Student: The target is a bacterial endoribonuclease with this sequence: MEIVNPPGWAKPLGYNNGVKATGTFLAVAGQVGWDKDSKLVGDDFVKQFAQALQNVVDVVKAAGGKAENIVRLAIFIGSKDEYNASLKALGPEYRRIMGKHFPAMTCLQVAGFVEAGAKVEIEGFAVL

The starting binder is a nanobody: QVQLQESGGGLVQAGGSLRLSCAVSGSVDKIYEMGWYRQAPGKQREFVASIDDDGDTEYRDSVKGRFTISRDNAKNTVYLQMNSLKPEDTAVYYCNAYPEEIILRPGEYAYWGQGTQVTVSS

A model of the two together, with the target as the first chain:
Amino acid sequence: MEIVNPPGWAKPLGYNNGVKATGTFLAVAGQVGWDKDSKLVGDDFVKQFAQALQNVVDVVKAAGGKAENIVRLAIFIGSKDEYNASLKALGPEYRRIMGKHFPAMTCLQVAGFVEAGAKVEIEGFAVL
Amino acid sequence: QVQLQESGGGLVQAGGSLRLSCAVSGSVDKIYEMGWYRQAPGKQREFVASIDDDGDTEYRDSVKGRFTISRDNAKNTVYLQMNSLKPEDTAVYYCNAYPEEIILRPGEYAYWGQGTQVTVSS
């Protein structure tokens, strides 16, 4: 796996511009902040974010991989203001789940989620 | 209130060395990453080096092998040892500190210092 940041570009903060890898592609469906029984873990944004991210990693583990195999995350949030206000709490949760692994990323505010009460949905790609 | 203060800048001849220091004072939570940026006249501020709370470092390619970043967590102080200095290294050097792990930020949540001038004459 190779991190790809164009020379002369600004340093990316908490992501990388590209990740290059060879192997088996694993697409990970969008994960909301729900447990193994598809029940949301409450209405707290940080708790939902952490659960959604853990669900992505758990799918990768079920395929025989680990968080470091994730090449891309797309993070969809319900509120930019809530996300920005939560960064101090999100950081430790991200590090606990992903370690120091920062894939290519997208983070976007969306109009809503199919799952009622969801505040975040995360999808990803891994290469095993 | 958190404040960052750089020191150690000055005038040096090409091939020379300088050591910059930056101390963090005031009420801080946890500082995850500290780093150095620089800005030459008429140019955008550019990344130079960073060091995280575990001691992992990152460098701009043009300074790799010449500059060394280090950190004293007990003093909340970051250092930049600059060797084999070139006229192209002339800039105002700024330190910064990030209070937590950063994922995909739409804006910057770092504390910044006032800057210290480094001038490298040929």

Where do they meet?

Tutor: Numbering sequentially along each chain, the binder's CDR3 loop places Ile103 and Leu104 against a largely hydrophobic target patch that includes Tyr15, Tyr83, Leu90, Tyr94, Met105 and Cys107. Nearby, the target is positively charged. Its Arg95 and Lys100 form salt bridges with the CDR2 cluster of Asp52, Asp53, Asp54 and Asp56, while its Lys88 and Lys11 pair with Asp29 and Glu33 of CDR1. All structures and outcomes here are computed predictions, plausible but unconfirmed by measurement.

Student: Call the best design so far the parent. What do Glu33Thr and Asp53Leu do to it?

Tutor: The modelled interface deteriorates, so the parent stays. The original acids pair with target Lys11 and Arg95, which neither replacement can do. That may be the cost, but the mutant's placement is too uncertain to describe its contacts.

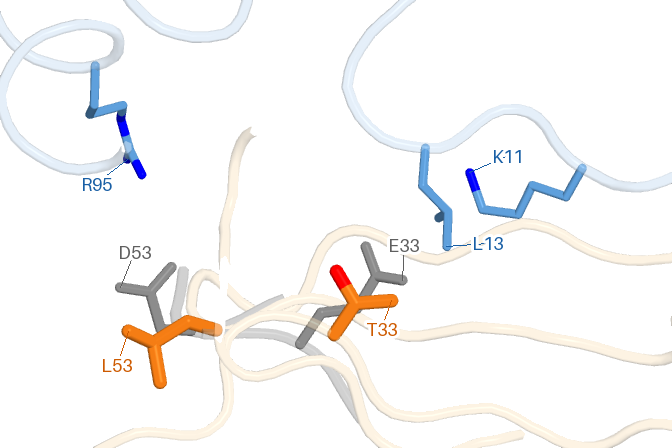
Glu33Thr and Asp53Leu, with old side chains in gray, new ones in orange, and target Lys11, Leu13 and Arg95 in blue. These views use one predicted model apiece and draw its polar contacts as dashes; the text goes by what most predictions agree on, which may be fewer bonds.

Student: What about Pro99Asp with Leu104Tyr, in CDR3?

Tutor: Predicted affinity is higher, and this mutant becomes the parent. Where proline has no steady contact, Asp99 pairs with target Lys88. Tyr104 keeps leucine's packing against target Tyr15, Met105 and Cys107 and its backbone hydrogen bond to Tyr83, though not the one to Gly14. Binder Asp29 and Asp53 lose their salt bridges. Either substitution could account for the gain.

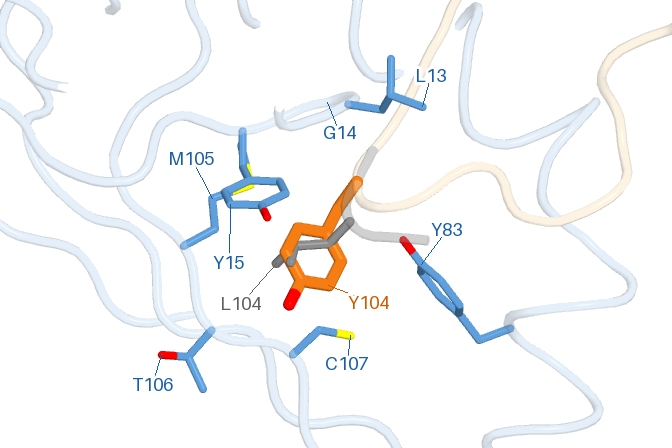
Leu104Tyr among target Gly14, Tyr15, Tyr83, Met105 and Cys107.

Student: And Asp54Leu with Pro106Tyr?

Tutor: The pair is expected to hurt and is dropped. Leu54 rests against target Arg95 but gives up salt bridges to both Arg95 and Lys100. In CDR3, position 106 trades target Leu13 for Asn84. Contacts gained elsewhere, including a hydrogen bond from binder Ser50 to target Lys11, apparently do not compensate.

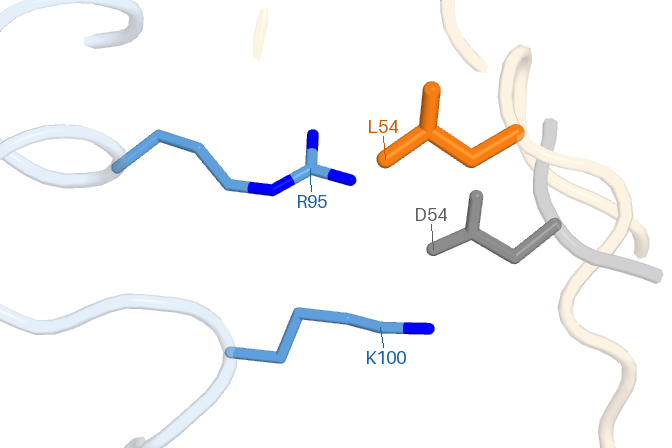
Asp54Leu beside target Arg95 and Lys100.

Student: How does Glu101Asp fare?

Tutor: Predicted affinity is essentially unchanged, so the parent stands. Both acids lie against target Gly91, Pro92 and Arg95 and pair with that arginine, suggesting that either length serves at this CDR3 position.

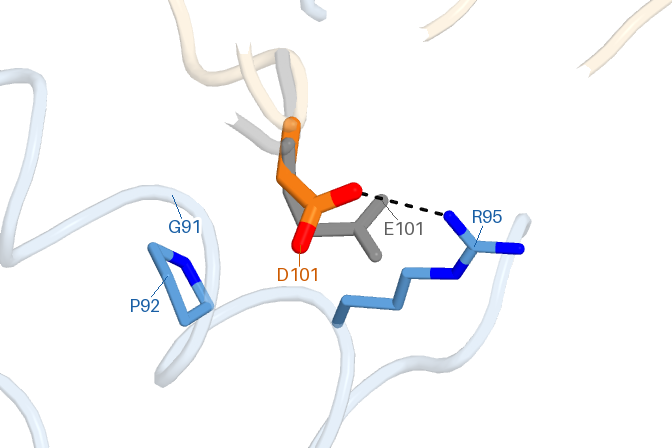
Glu101Asp with target Gly91, Pro92 and Arg95.

Student: Suppose Glu101Asp comes with Glu100Val and Pro106Ala?

Tutor: The modelled interface improves, and all three carry forward. Val100 leans on target Lys88 as glutamate does, Asp101 keeps the bridge to target Arg95, and binder Asp53 regains its own. Ala106 leaves target Leu13 and only grazes Leu87. Since Glu101Asp alone is neutral, the gain probably involves one or both of the others.

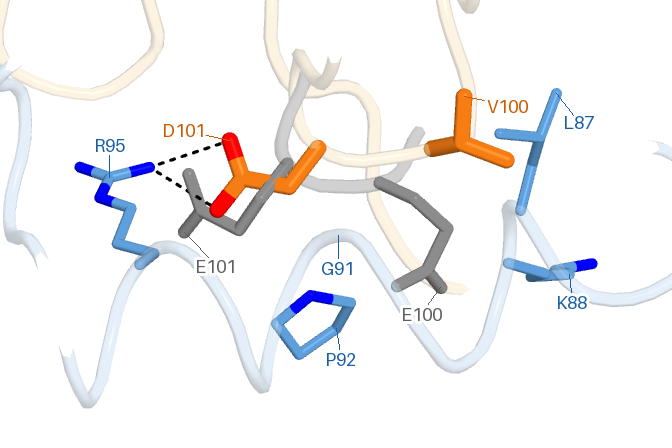
Glu100Val and Glu101Asp near target Leu87, Lys88, Gly91 and Arg95.

Student: What happens with Tyr104Ser and Gly107Leu?

Tutor: Predicted affinity is much lower, and neither is kept. Ser104 touches target Tyr83 but loses the packing against Tyr15, Met105 and Cys107. Binder position 107 hardly reaches target Leu13 either way. Serine is probably too small for the hydrophobic patch, although replacing a flexible glycine could also strain the loop.

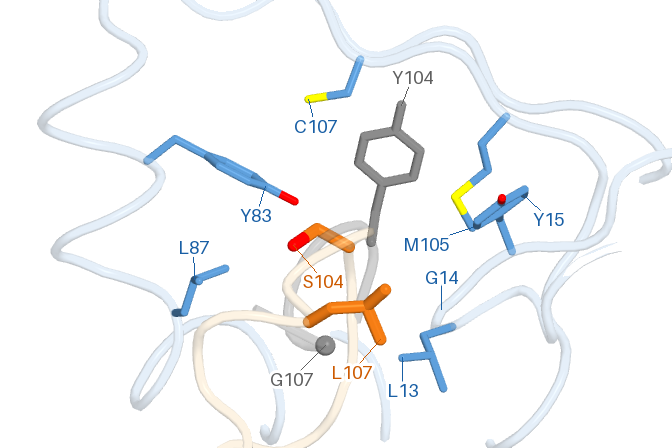
Tyr104Ser and Gly107Leu with target Leu13, Tyr15, Tyr83, Met105 and Cys107.

Student: What about Arg105Phe, in the same loop?

Tutor: The modelled interface is about as good as before, and the parent remains. Arginine only brushes target Leu13 and Leu87. Phenylalanine settles against Leu87, but that contact brings no evident benefit.

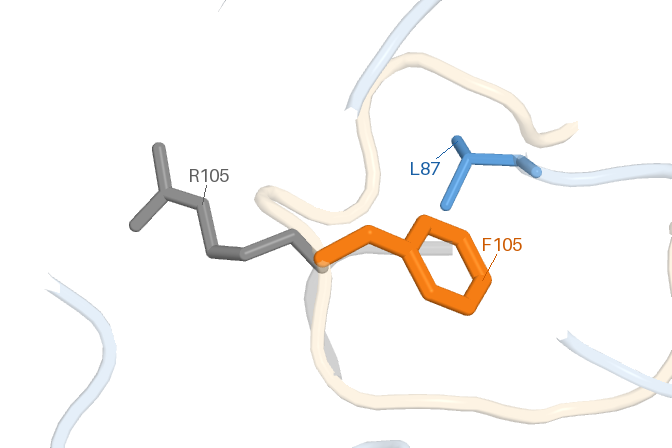
Arg105Phe next to target Leu87.

Student: And Asp101Thr, Tyr104Val and Tyr109Leu together?

Tutor: They are expected to reduce affinity and are set aside. Thr101 loses the salt bridge to target Arg95, Val104 meets target Leu13 instead of the patch around Met105, and Leu109 lacks tyrosine's contact with target Leu87. With these CDR3 contacts lost together, no single substitution can be blamed.

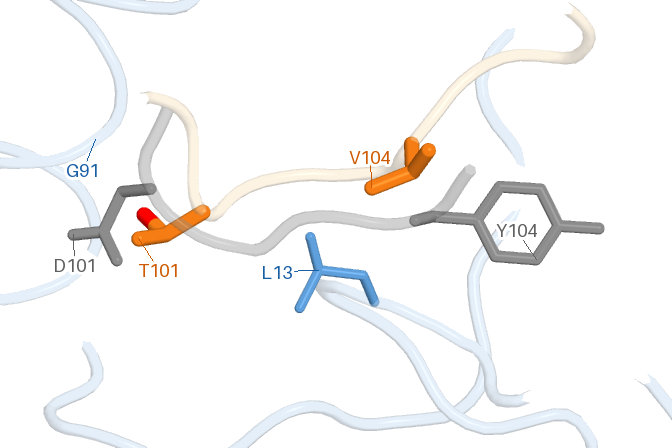
Tyr104Val and Asp101Thr near target Leu13 and Gly91, with the old binder overlaid on the new pose.

Student: What does Asp54Leu do alone?

Tutor: It lowers predicted affinity, so Asp54 stays. Leucine still lies against target Lys100, but the salt bridges to it and Arg95 are gone. Hydrophobic contact seems a poor replacement for an acid between two positive charges.

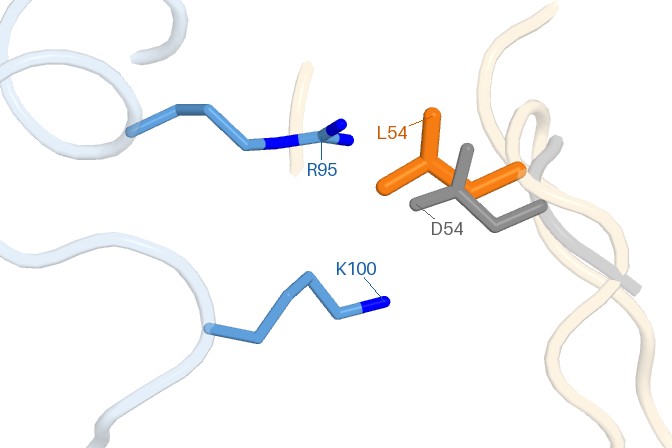
Asp54Leu with target Arg95 and Lys100.

Student: And nearby Asp56Asn?

Tutor: This substitution is expected to hurt and is not adopted. Asn56 scarcely touches target Lys100, aspartate's salt-bridge partner, although binder Asp53 picks up that lysine. Asparagine is nearly the same size but neutral, which points to charge as the useful property.

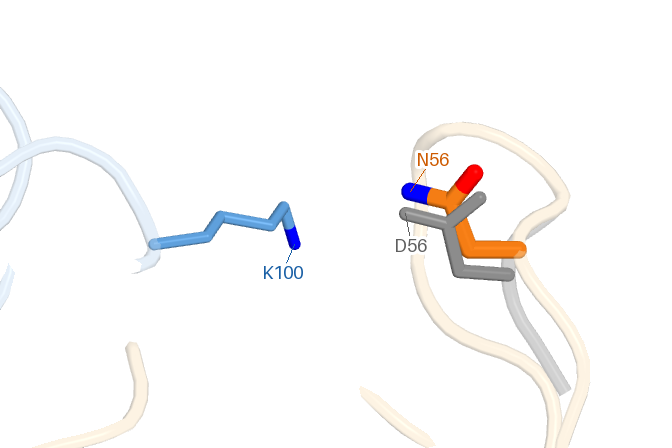
Asp56Asn beside target Lys100.

Student: How about Asp53Tyr?

Tutor: The modelled interface deteriorates, leaving the parent in place. The bridge to target Arg95 disappears, and the ring finds no lasting contact in return.

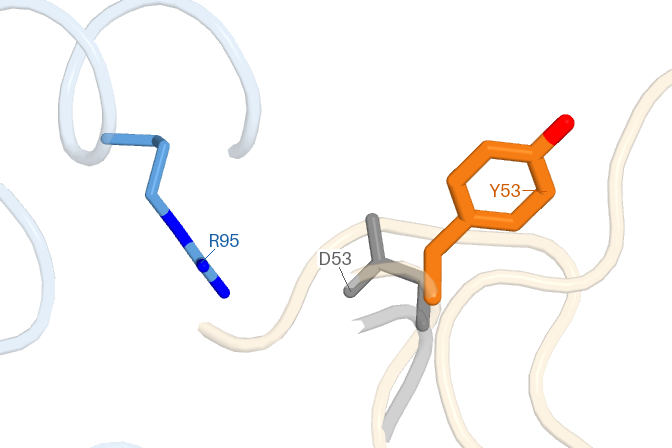
Asp53Tyr near target Arg95.

Student: Back in CDR3, what does Ile102Arg do?

Tutor: It is expected to enhance affinity and joins the parent. Isoleucine contacts target Leu13 and Phe102. Arginine keeps only the phenylalanine contact and sits near target Lys11, a like charge, so the contacts do not explain the gain.

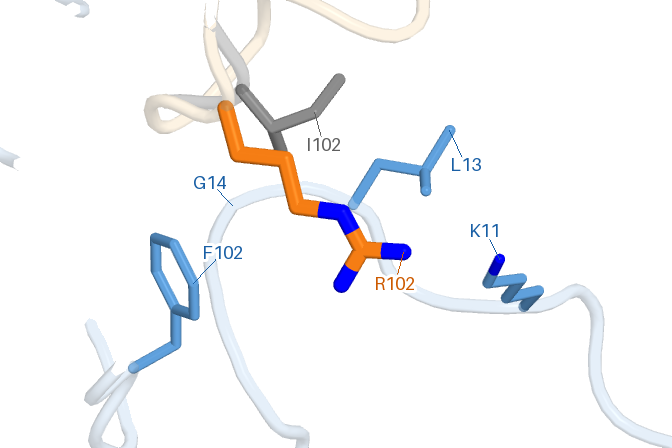
Ile102Arg among target Lys11, Leu13, Gly14 and Phe102.

Student: What if Val100Glu restores the original residue?

Tutor: Predicted affinity is lower, so valine stays. Valine touches target Leu87 and Lys88, whereas glutamate keeps only Lys88, without forming a salt bridge. Binder Tyr109 also loses target Leu87. This isolates position 100 and suggests that valine supports a small hydrophobic cluster around that leucine.

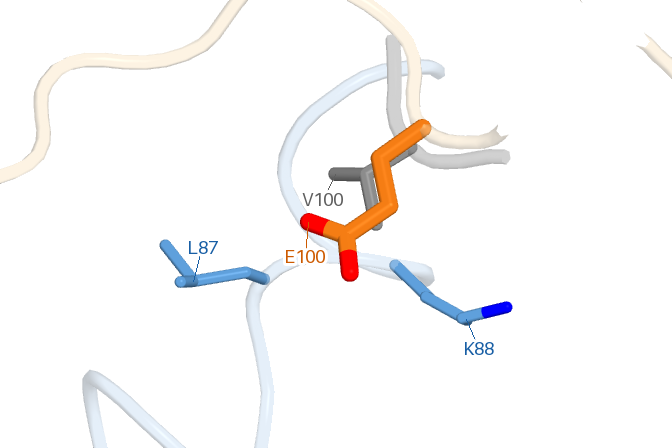
Val100Glu beside target Leu87 and Lys88.

Student: How does the mutant with Glu33Tyr and Asp54Trp compare?

Tutor: Its modelled interface deteriorates, and it is discarded. Tyr33 lies against target Lys11 and Leu13, and Trp54 against target Arg95 and Lys100. However, both positions lose their salt bridges, and binder Ser50 loses its hydrogen bond to Lys11. These basic target residues appear to prefer acids to rings.

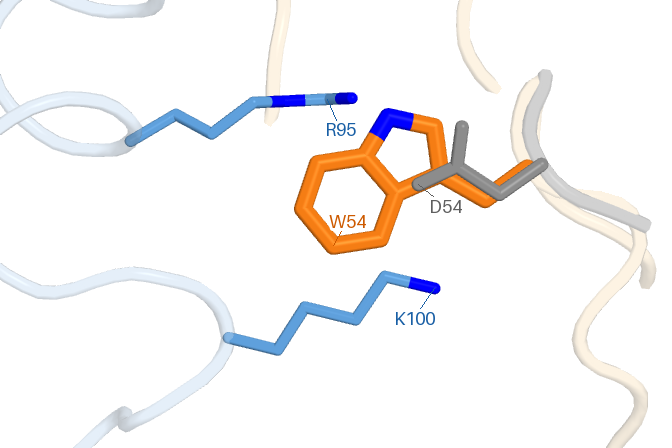
Asp54Trp with target Arg95 and Lys100.

Student: And Ile103Ser, in CDR3?

Tutor: It is expected to reduce affinity sharply, so isoleucine stays. Ile103 nestles against target Phe49, Leu90, Gly91 and Tyr94, all in helices. Serine loses those contacts and only skims target Leu13, Gly14, Tyr83 and Leu87. A small polar side chain probably leaves this hydrophobic surface uncovered.

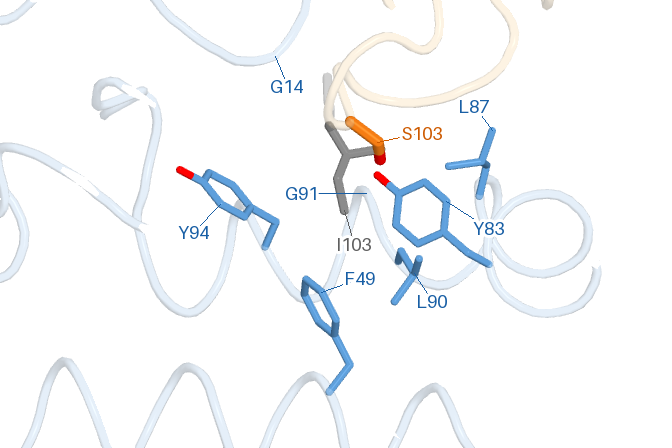
Ile103Ser with target Phe49, Tyr83, Leu87, Leu90, Gly91 and Tyr94.

Student: What about Tyr32Phe, Asp52Glu and Asp101Glu?

Tutor: Together they are expected to hurt, so the parent holds. Phe32 in CDR1 loses tyrosine's faint contact with target Pro92 and Arg95. Glu52 now bridges to target Arg95 as well as Lys100, and Glu101 keeps the Arg95 bridge, but binder Asp53 loses its own. The acids may compete for one arginine, though the cause is unclear.

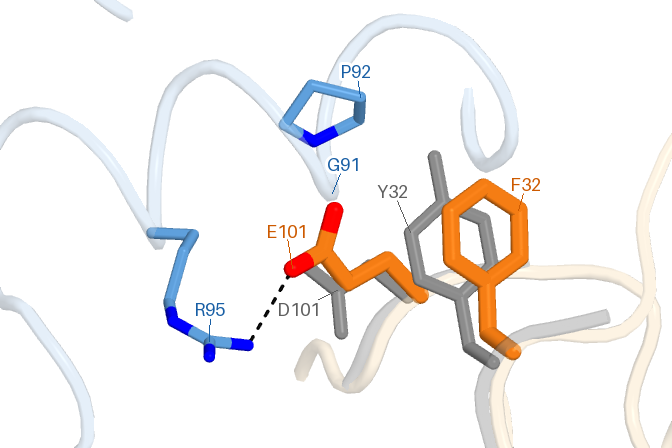
Asp101Glu and Tyr32Phe near target Gly91, Pro92 and Arg95.

Student: What does Arg105Gly do?

Tutor: The modelled interface improves, making this mutant the parent. Arginine only brushes target Leu13, Tyr83 and Leu87, and glycine just Leu87. Binder Arg102 now contacts target Leu13 and leaves Lys11, but approaches the like charges of Arg95 and Lys100. Glycine may let the loop settle, though the contacts give no clear reason. Removing the charge seems insufficient, since phenylalanine here makes little difference in an earlier parent.

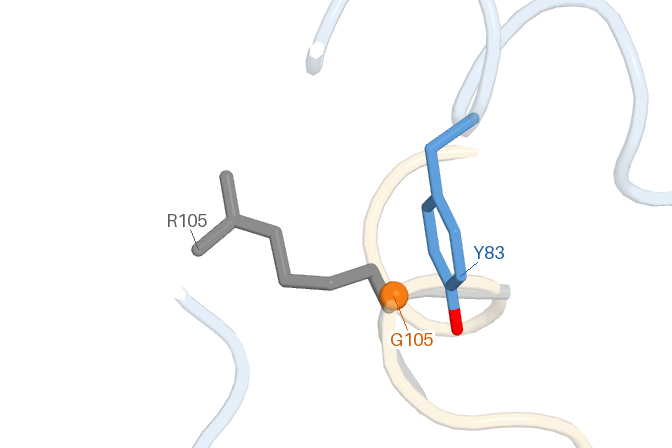
Arg105Gly near target Tyr83.

Student: Which design is best overall?

Tutor: This last parent, which carries Pro99Asp, Glu100Val, Glu101Asp, Ile102Arg, Leu104Tyr, Arg105Gly and Pro106Ala, all in CDR3. Its interface is confidently modelled, and its predicted affinity is far higher than the starting binder's.

Its sequence is: QVQLQESGGGLVQAGGSLRLSCAVSGSVDKIYEMGWYRQAPGKQREFVASIDDDGDTEYRDSVKGRFTISRDNAKNTVYLQMNSLKPEDTAVYYCNAYDVDRIYGAGEYAYWGQGTQVTVSS

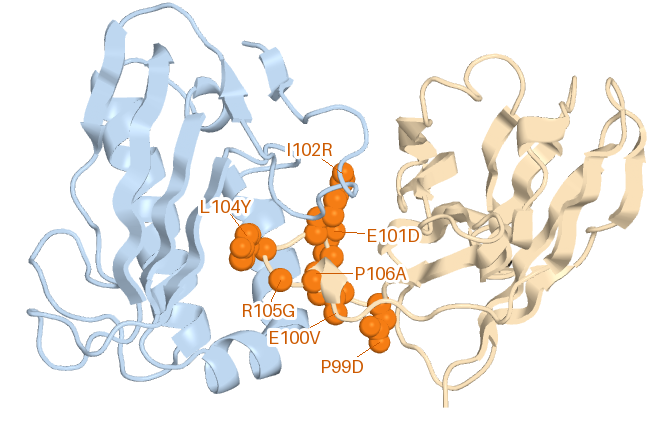
The final complex, with the target in pale blue, the binder in pale orange, and side chains that differ from the start as orange spheres.

Student: So what does this target want from a binder?

Tutor: The predictions favor a hydrophobic CDR3 anchor with acids around it. Ile103 covers the target surface around Phe49 and Tyr94, and a large side chain such as Tyr104 covers target Tyr15, Met105 and Cys107. Val100 and Tyr109 meet target Leu87, with valine preferred to glutamate. Acids at binder positions 53, 54 and 56, facing target Arg95 and Lys100, each have support from a single substitution. Those at 33, 52, 99 and 101 also form salt bridges, though the value of each charge is not isolated. Arg102 and Gly105 are favored for less clear reasons. The predictions argue against shrinking the anchors at 103 and 104, or trading salt-bridging acids for neutral side chains, even bulky ones that still touch the target.